The starting design is a helical minibinder of 63 residues, set against subunit S of a bacterial restriction endonuclease, or possibly a single domain of it. Its first and third helices face the target, while the second lies mostly away from the interface.

Target sequence: MLIQKFTTLFKDVTRQGTKIPKEEYLTHGKNIIIDQGQDIIAGYTNCEDGIFKKIPAIVFGDHTRIIKYVDTPFFLGADGVKVLKCTDKNANYRYLYYALKNAHIPNTGYNRHFKWLKEITINYPDKNKQNDIVNILDKLEYI

Starting binder sequence: MSRFIELVRRELYRLLPENDPAETERRFEGFLEEARRLAPDDITDEEFERFKERIRAQVAALR

In silico complex, binder last:
């Protein structure tokens, strides 16, 4: 059993992405926009310049506490998006996704919650165990 | 269905990193006995038992 602090495993790399104003979202386009809302894809843009390419990445909704796993290059929504990369280059990002989804972050209404996420700890076993866990969890599609 | 599956994923995530496969099986079986009532109403007992066996086999394979 290995326990790691969030701040040891993750870097906030939001500044490496490019934000698209909500009034500019398209219903169709070349590139996806990821924001803090419930839908995985918030909209589209035909912009090419500044796309975030260091995928996979985890996106955290600062106001919504929603966690997203994103494996396609993307642009950011205008507000509330945090983009996270792991300091361990060998990490299984599906495992990280499940670990963060399992975290208990207090719901304080329409407030910023990243400060609470930074306080959590994460069970971080070795790579083989991460892969084994993901294999089981990803296969849970139907009864 | 997808909400029930998410609950199962969360419980397995909680158990698998911290327990060996045999302990995971014991604790997960207890969870499923309590969680049966949360599964969709149209799932038969036979289907639920096969679901449990599928998970049990996957966890046992980690040994």
């Amino acid at each position: 059993m290995l326990i790691q602090k969030f701040t040891t495993l993750f870097k906030d790399v939001t500044r490496q992405g490019t934000k698209i104003p909500k009034e500019e979202y398209l219903t169709h386009g070349k590139n996806i926009i990821i924001d803090q809302g419930q839908d995985i894809i918030a909209g589209y843009t035909n912009c090419e310049d500044g796309i975030f390419k260091k995928i996979p990445a985890i996106v955290f909704g600062d106001h919504t506490r929603i966690i997203k796993y994103v494996d396609t290059p993307f642009f950011l929504g205008a507000d509330g998006v945090k983009v996270l990369k792991c300091t361990d280059k060998n990490a299984n990002y599906r495992y990280l996704y499940y670990a963060l989804k399992n975290a208990h972050i207090p719901n304080t209404g329409y407030n910023r919650h990243f400060k609470w996420l930074k306080e959590i700890t994460i069970n971080y076993p070795d790579k083989n165990k991460q892969n084994d866990i993901v294999n089981i969890l990803d296969k849970l599609e139907y009864i | 269905m997808s909400r029930f599956i998410e609950l199962v994923r969360r419980e397995l995530y909680r158990l698998l990193p911290e327990n060996d496969p045999a302990e995971t099986e014991r604790r997960f079986e207890g969870f499923l006995e309590e969680a049966r009532r949360l599964a969709p109403d149209d799932i038969t007992d036979e289907e639920f038992e096969r679901f449990k066996e599928r998970i049990r086999a996957q966890v046992a394979a980690l040994r």

All structures and binding changes here come from computation, with nothing measured in the lab.

Along the first helix, the binder's Tyr13 sits among the target's Tyr95, Tyr98, Ala99, Asn102 and Leu137. Binder Leu12 and Leu16 cover the target's Ile133, Ile136 and Leu137, and binder Arg9 hydrogen-bonds to the backbone of target Leu137 and Leu140. From the third helix, Phe51, Ile55 and Leu62 reach the target's Ile143, Leu140 and Ile136, respectively. Each step makes one or more swaps in the incumbent, the best binder so far.

Step 1. If we introduce glutamate in place of Phe4, threonine in place of Arg9, tyrosine in place of Pro17 and methionine in place of Phe51, what we see is looser predicted binding. Glu4 gives up the ring's contact with the target's Ile143, and Thr9 lacks arginine's backbone hydrogen bonds. Tyr17 reaches the target's Met1 and Pro125 and bonds to the Leu2 backbone, while Met51 adds target Leu140. The losses seem to outweigh these gains, and the starting design stays.

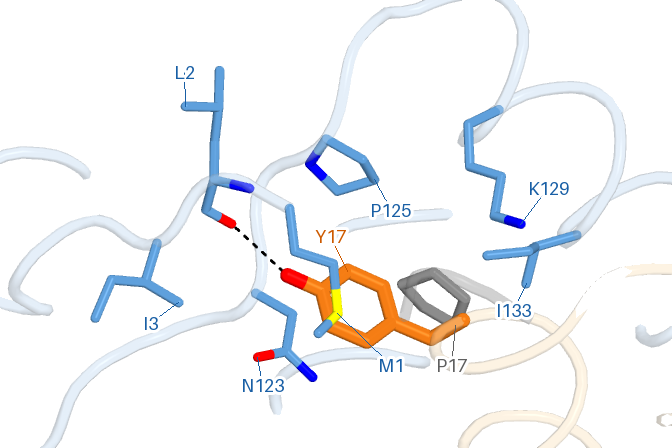
Tyrosine in place of Pro17 near the target's Met1, Asn123 and Pro125, with the old side chain gray, the new one orange and target residues blue. The close-ups each come from a single predicted structure, whose polar contacts are dashed; the discussion ignores those that don't recur across predictions.

Step 2. The effect of glutamate in place of Arg14, judged against the incumbent, is a reduction in predicted binding. The model cannot place this variant reliably. Arg14 has no lasting contact with the target, so the contacts leave the result unexplained.

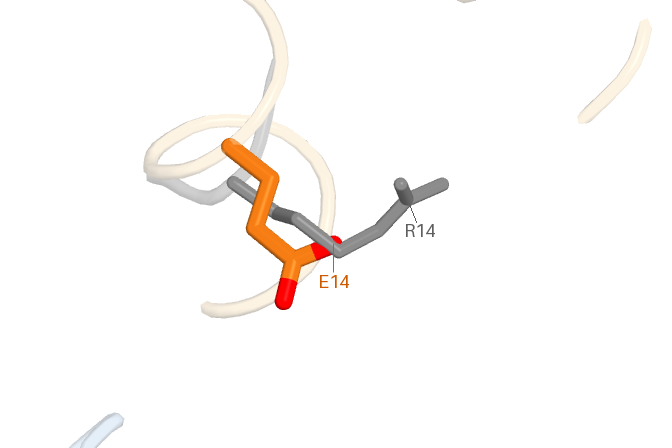
Glutamate in place of Arg14, with no target residue close enough to draw.

Step 3. Proline in place of Glu6, aspartate in place of Arg10 and glutamate in place of Tyr13, versus the incumbent: much weaker in the model. No dependable arrangement emerges. Glu6 and Arg10 only graze the target, but Tyr13 fills a largely hydrophobic site that probably suits a carboxylate poorly. Proline may also disrupt the first helix.

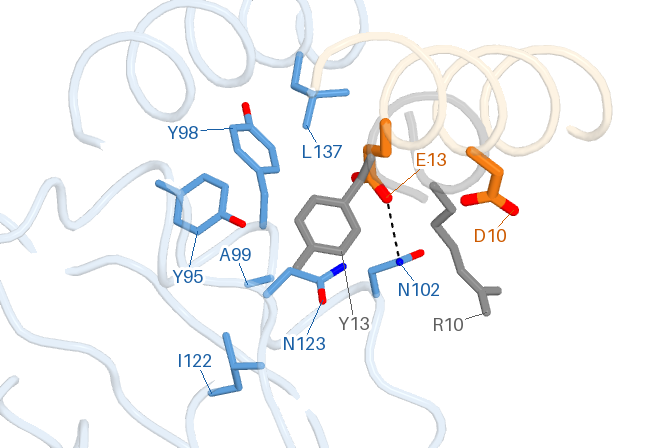
Glutamate in place of Tyr13 and aspartate in place of Arg10, with the target's Tyr95, Tyr98, Asn102 and Leu137.

Step 4. With methionine in place of Leu12, isoleucine in place of Leu16 and methionine in place of Arg54, we see far looser predicted binding. The variant's position is uncertain. The two leucines lie against the target's Ile133, Ile136 and Leu137, whereas Arg54 only skims the target's tail. All the replacements are hydrophobic, so side-chain shape may matter here, though no swap is isolated.

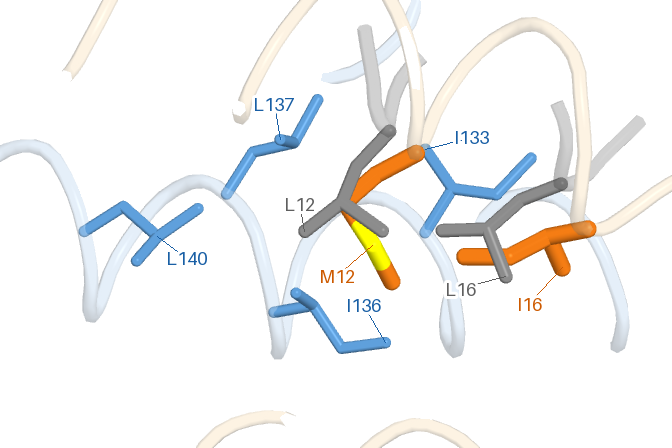
Isoleucine in place of Leu16 and methionine in place of Leu12, beside the target's Ile133, Ile136 and Leu137.

Step 5. The computed effect of glutamate in place of Arg14, isoleucine in place of Pro17 and leucine in place of Ile55 is an improvement in binding. Where proline touches the target's Asn123 and Ile133, Ile17 meets Met1, Asn123 and Pro125. Leu55 keeps the contact with target Leu140, and Glu14 brushes target Asn102. Binder Leu12 also gains target Ile136, and the Asn19 backbone bonds to target Lys129. Since Glu14 fares worse alone, the benefit probably comes from the other swaps or the combination. All three carry forward.

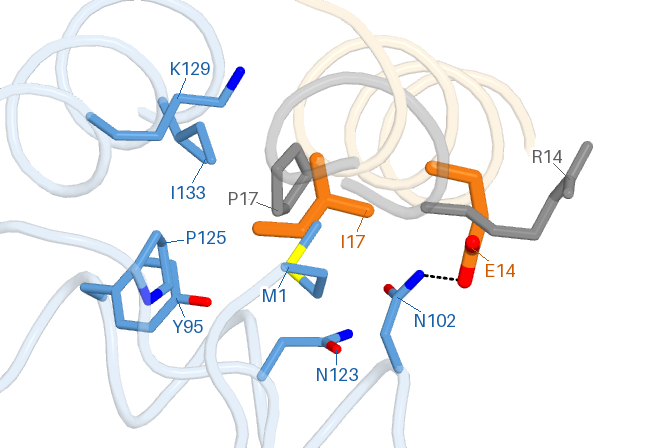
Isoleucine in place of Pro17 and glutamate in place of Arg14, with the target's Met1, Asn102, Asn123 and Pro125.

Step 6. Phenylalanine in place of both Arg9 and Leu55, with asparagine in place of Gln58, is predicted to bind far more weakly than the incumbent. The model finds no convincing fit. The swaps remove Arg9's salt bridge to the target's Glu141 and shorten the side chain resting on target Lys139. Two rigid rings may also crowd target Leu140.

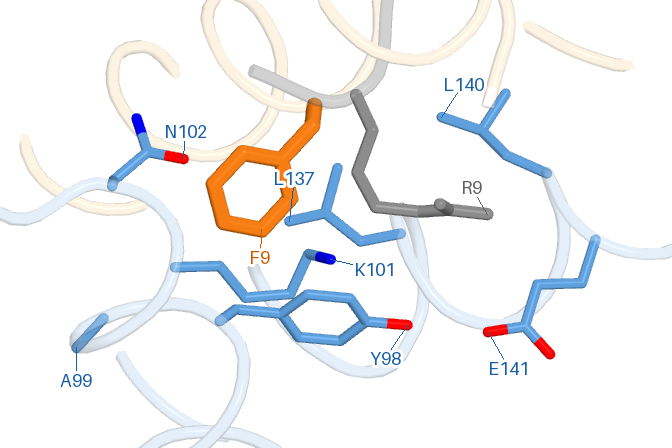
Phenylalanine in place of Arg9, laid onto the earlier design's pose near the target's Tyr98, Leu140 and Glu141.

Step 7. If we introduce glutamate in place of Gln58, predicted binding tightens. Glutamine simply rests against the target's Lys139. Glutamate, almost the same shape but negatively charged, forms a salt bridge with that lysine and also touches target Ile136. The charge pairing is the likely reason for the gain, and Glu58 joins the incumbent.

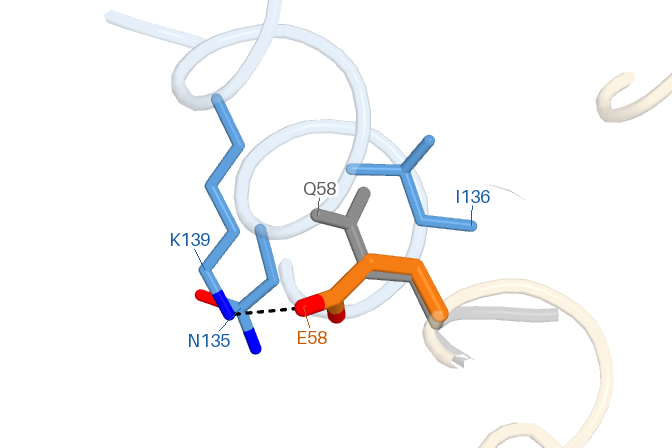
Glutamate in place of Gln58, beside the target's Ile136 and Lys139.

Step 8. The effect of isoleucine in place of Arg9 is a reduction in modelled binding. Ile9 touches the target's Tyr98, Leu137, Leu140 and Glu141, but cannot supply arginine's hydrogen bond to the Leu137 backbone. Backbone carbonyls near the end of a helix often lack partners, so a donor plausibly serves better here than extra hydrophobic contact.

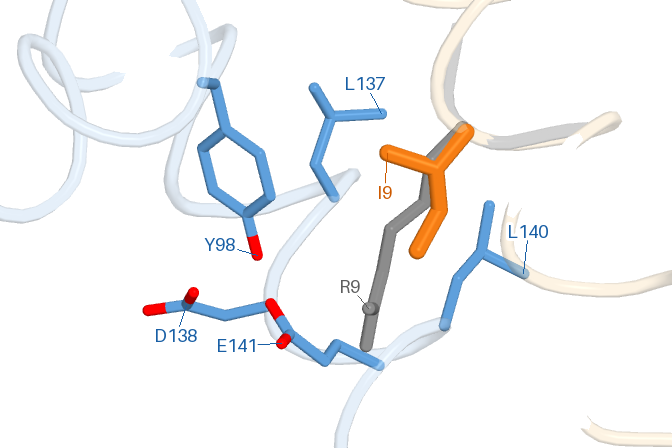
Isoleucine in place of Arg9, among the target's Tyr98, Leu137, Leu140 and Glu141.

Step 9. Leucine in place of Ile5, lysine in place of Leu12 and aspartate in place of Glu47, versus the incumbent: much weaker by prediction. Leu5 loses the target's Leu140 and Tyr142, while position 47 stays peripheral. Lys12 pairs with target Glu141 but leaves Ile136, and binder Arg9 loses its backbone hydrogen bond. The new salt bridge apparently cannot repay the disturbed packing.

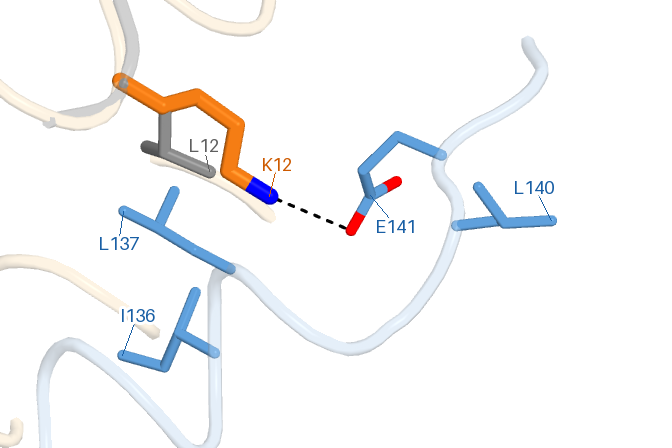
Lysine in place of Leu12, with the target's Ile136, Leu137 and Glu141.

Step 10. When we introduce glutamate in place of Arg10, phenylalanine in place of Tyr13, leucine in place of Ile17 and tyrosine in place of Glu58, the model shows looser binding. Phe13 keeps the same neighbors but has no hydroxyl to bond with the target's Tyr95. Tyr58 adds target Leu140 and forfeits the Lys139 salt bridge. Glu10 and Leu17 keep their predecessors' contacts and add a little, so the lost polar links are the likelier cost.

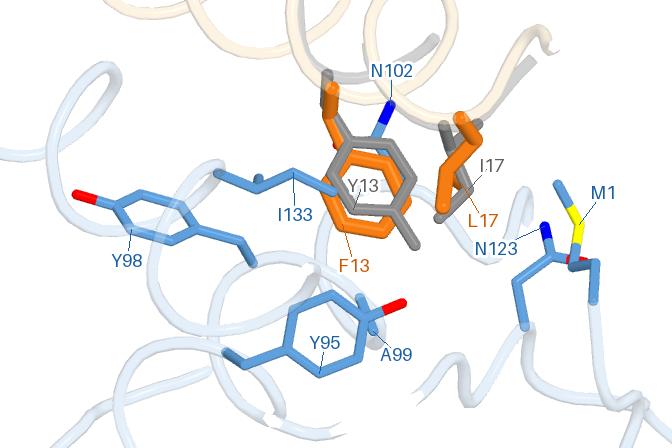
Phenylalanine in place of Tyr13 and leucine in place of Ile17, near the target's Met1, Tyr95, Tyr98 and Asn123.

Step 11. The predicted effect of valine in place of Leu12, glutamine in place of Ile17, tryptophan in place of Asp20 and lysine in place of Leu55 is a large reduction in binding. No trustworthy placement results. Asp20 is marginal to the interface, but the other swaps shrink or make polar the side chains covering the target's Ile136, Leu137, Pro125 and Leu140, which may undermine the hydrophobic fit.

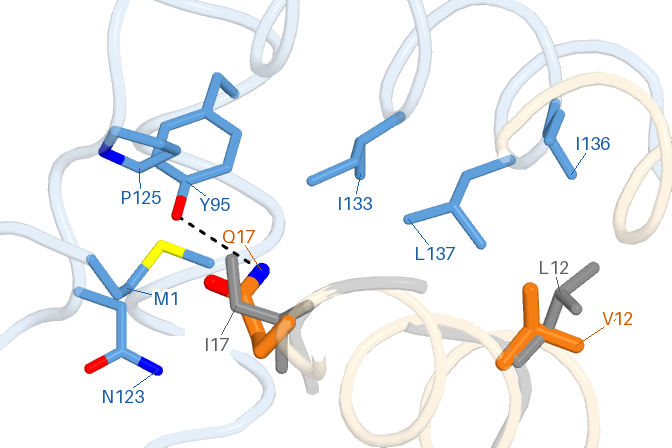
Glutamine in place of Ile17 and valine in place of Leu12, with the target's Met1, Pro125, Ile136 and Leu137.

Step 12. Isoleucine in place of Leu12, arginine in place of Glu47, alanine in place of Leu55 and histidine in place of Leu62 together give weaker computed binding than the incumbent. Ile12 keeps leucine's partners, Arg47 settles against the target's Ile143, and His62 trades target Asp132 for Asn135. Ala55 hardly reaches target Leu140, which binder Ile5 and Arg9 also leave. Uncovering that leucine may explain the drop.

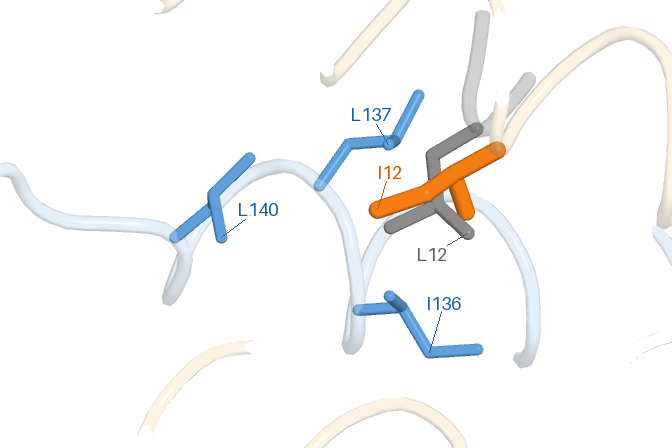
Isoleucine in place of Leu12, beside the target's Ile136, Leu137 and Leu140.

Step 13. If we introduce alanine in place of Gly30, we see looser predicted binding. Neither residue makes regular contact with the target from this spot in the second helix. Alanine usually favors a helix, and the scattered contact changes elsewhere give no clear reason for the decline.

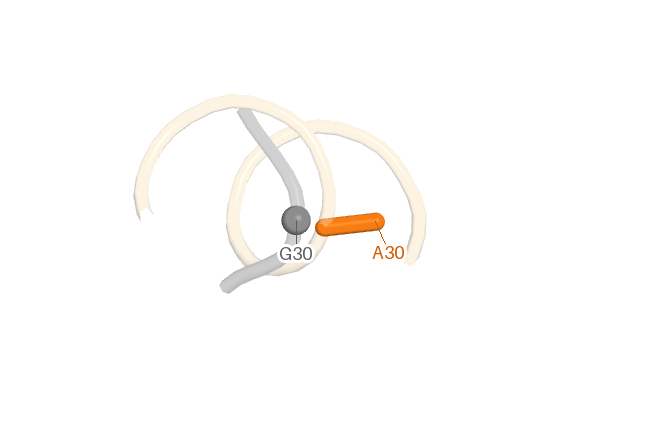
Alanine in place of Gly30, with no target residue near enough to show.

Step 14. The effect of aspartate in place of Asn19 is a reduction in expected binding. In this loop, Asn19 bonds through its backbone to the target's Lys129. Asp19 forms a salt bridge with the lysine instead and bonds to the target's Met1 backbone. Meanwhile, binder Ile43 and Leu55 lose target Ile143 and Leu140, so the local gain may come at the expense of the fit elsewhere.

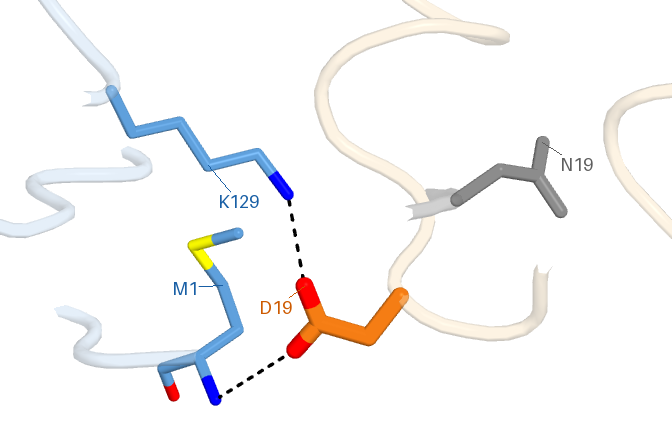
Aspartate in place of Asn19, near the target's Met1 and Lys129.

Step 15. Aspartate in place of Glu58, versus the incumbent: about equivalent in the model. The shorter side chain no longer lies along the target's Lys139, but keeps the salt bridge and the contact with target Ile136. Charge seems to matter more than length here. Glu58 stays.

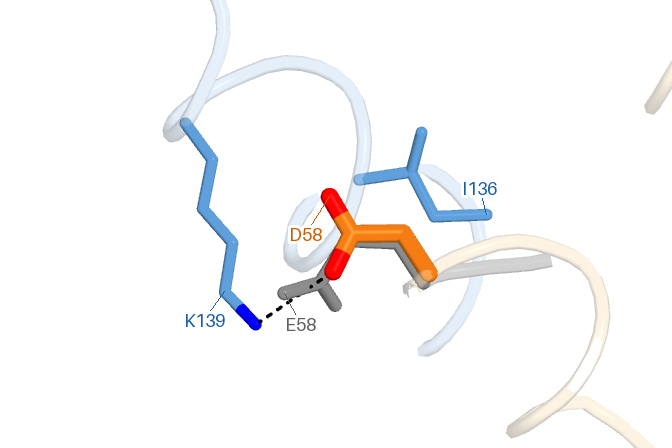
Aspartate in place of Glu58, with the target's Ile136 and Lys139.

Step 16. With isoleucine in place of Thr24, leucine in place of both Phe28 and Ala35, and proline in place of Asp41, we see tighter predicted binding. None of the old residues holds on to the target, and among the new ones only Ile24 grazes it, at Lys129. Binder Ile17 gains target Ile133, while Ile5 and Leu55 lose target Leu140. These contacts hardly explain the gain, which could reflect better internal packing or a stiffer loop. All four swaps carry forward.

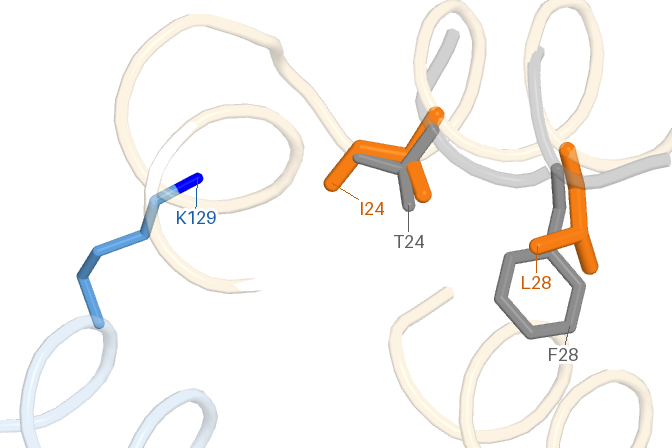
Isoleucine in place of Thr24 and leucine in place of Phe28, with the target's Lys129.

Step 17. The modelled effect of phenylalanine in place of both Arg10 and Glu58, lysine in place of Leu12 and valine in place of Leu55 is a large reduction in binding. The variant has no reliable position on the target. Leu55 contributes little direct contact by now, but the other swaps remove Arg10's hydrogen bond to the target's Lys101 backbone, end the salt bridge to target Lys139 and put a charge where leucine covers target Ile136 and Leu137. Any of these could contribute.

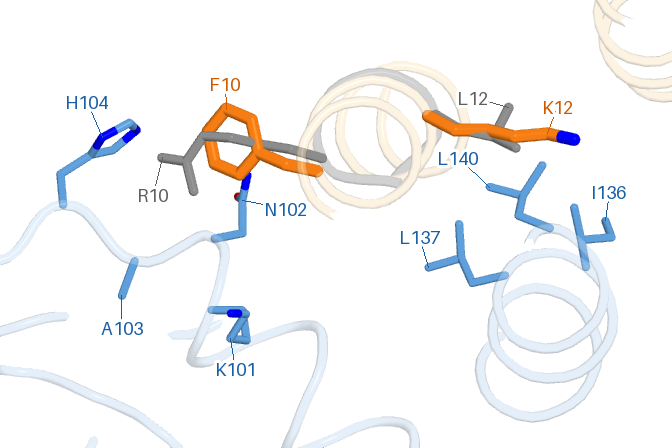
Phenylalanine in place of Arg10 and lysine in place of Leu12, near the target's Lys101, Asn102, Ile136 and Leu137.

The best design overall comes from step 16. It carries Glu14, Ile17, Ile24, Leu28, Leu35, Pro41, Leu55 and Glu58, and is predicted to bind far better than the start, with a confidently modelled interface.

Final binder sequence: MSRFIELVRRELYELLIENDPAEIERRLEGFLEELRRLAPPDITDEEFERFKERLRAEVAALR

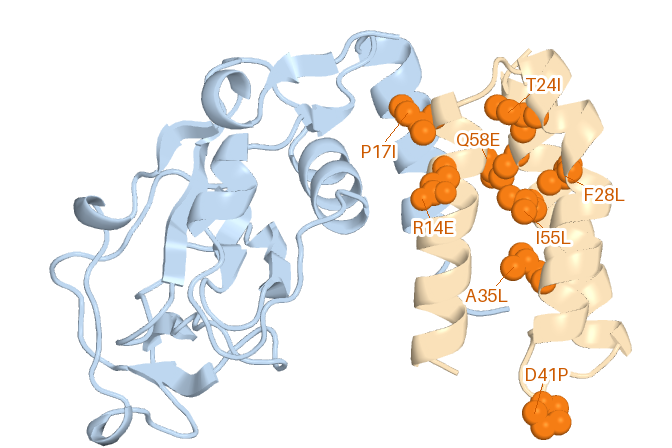
The whole final complex, with the target pale blue, the binder pale orange and the side chains that differ from the start as orange spheres.

Against this target, the predictions favor hydrophobic cover for its Ile133, Ile136 and Leu137, supplied by binder leucines at 12, 16 and 62. Tyrosine at binder position 13 fills the neighboring site and bonds to target Tyr95. Isoleucine at 17 suits the target's Met1 and Pro125, while binder Phe4, Ile5, Ile43 and Phe51 gather around the target's tail at Ile143. Most of these preferences rest on contacts and grouped swaps.

Single swaps give firmer support for two polar features: arginine at binder position 9, donating hydrogen bonds to the target backbone, and an acidic side chain at 58, facing target Lys139. The predictions argue against removing either, and more tentatively against charge at binder positions 12 and 13 or proline within the first helix. They do not reward every added salt bridge, as Asp19 shows, and even swaps away from the interface can move predicted binding either way.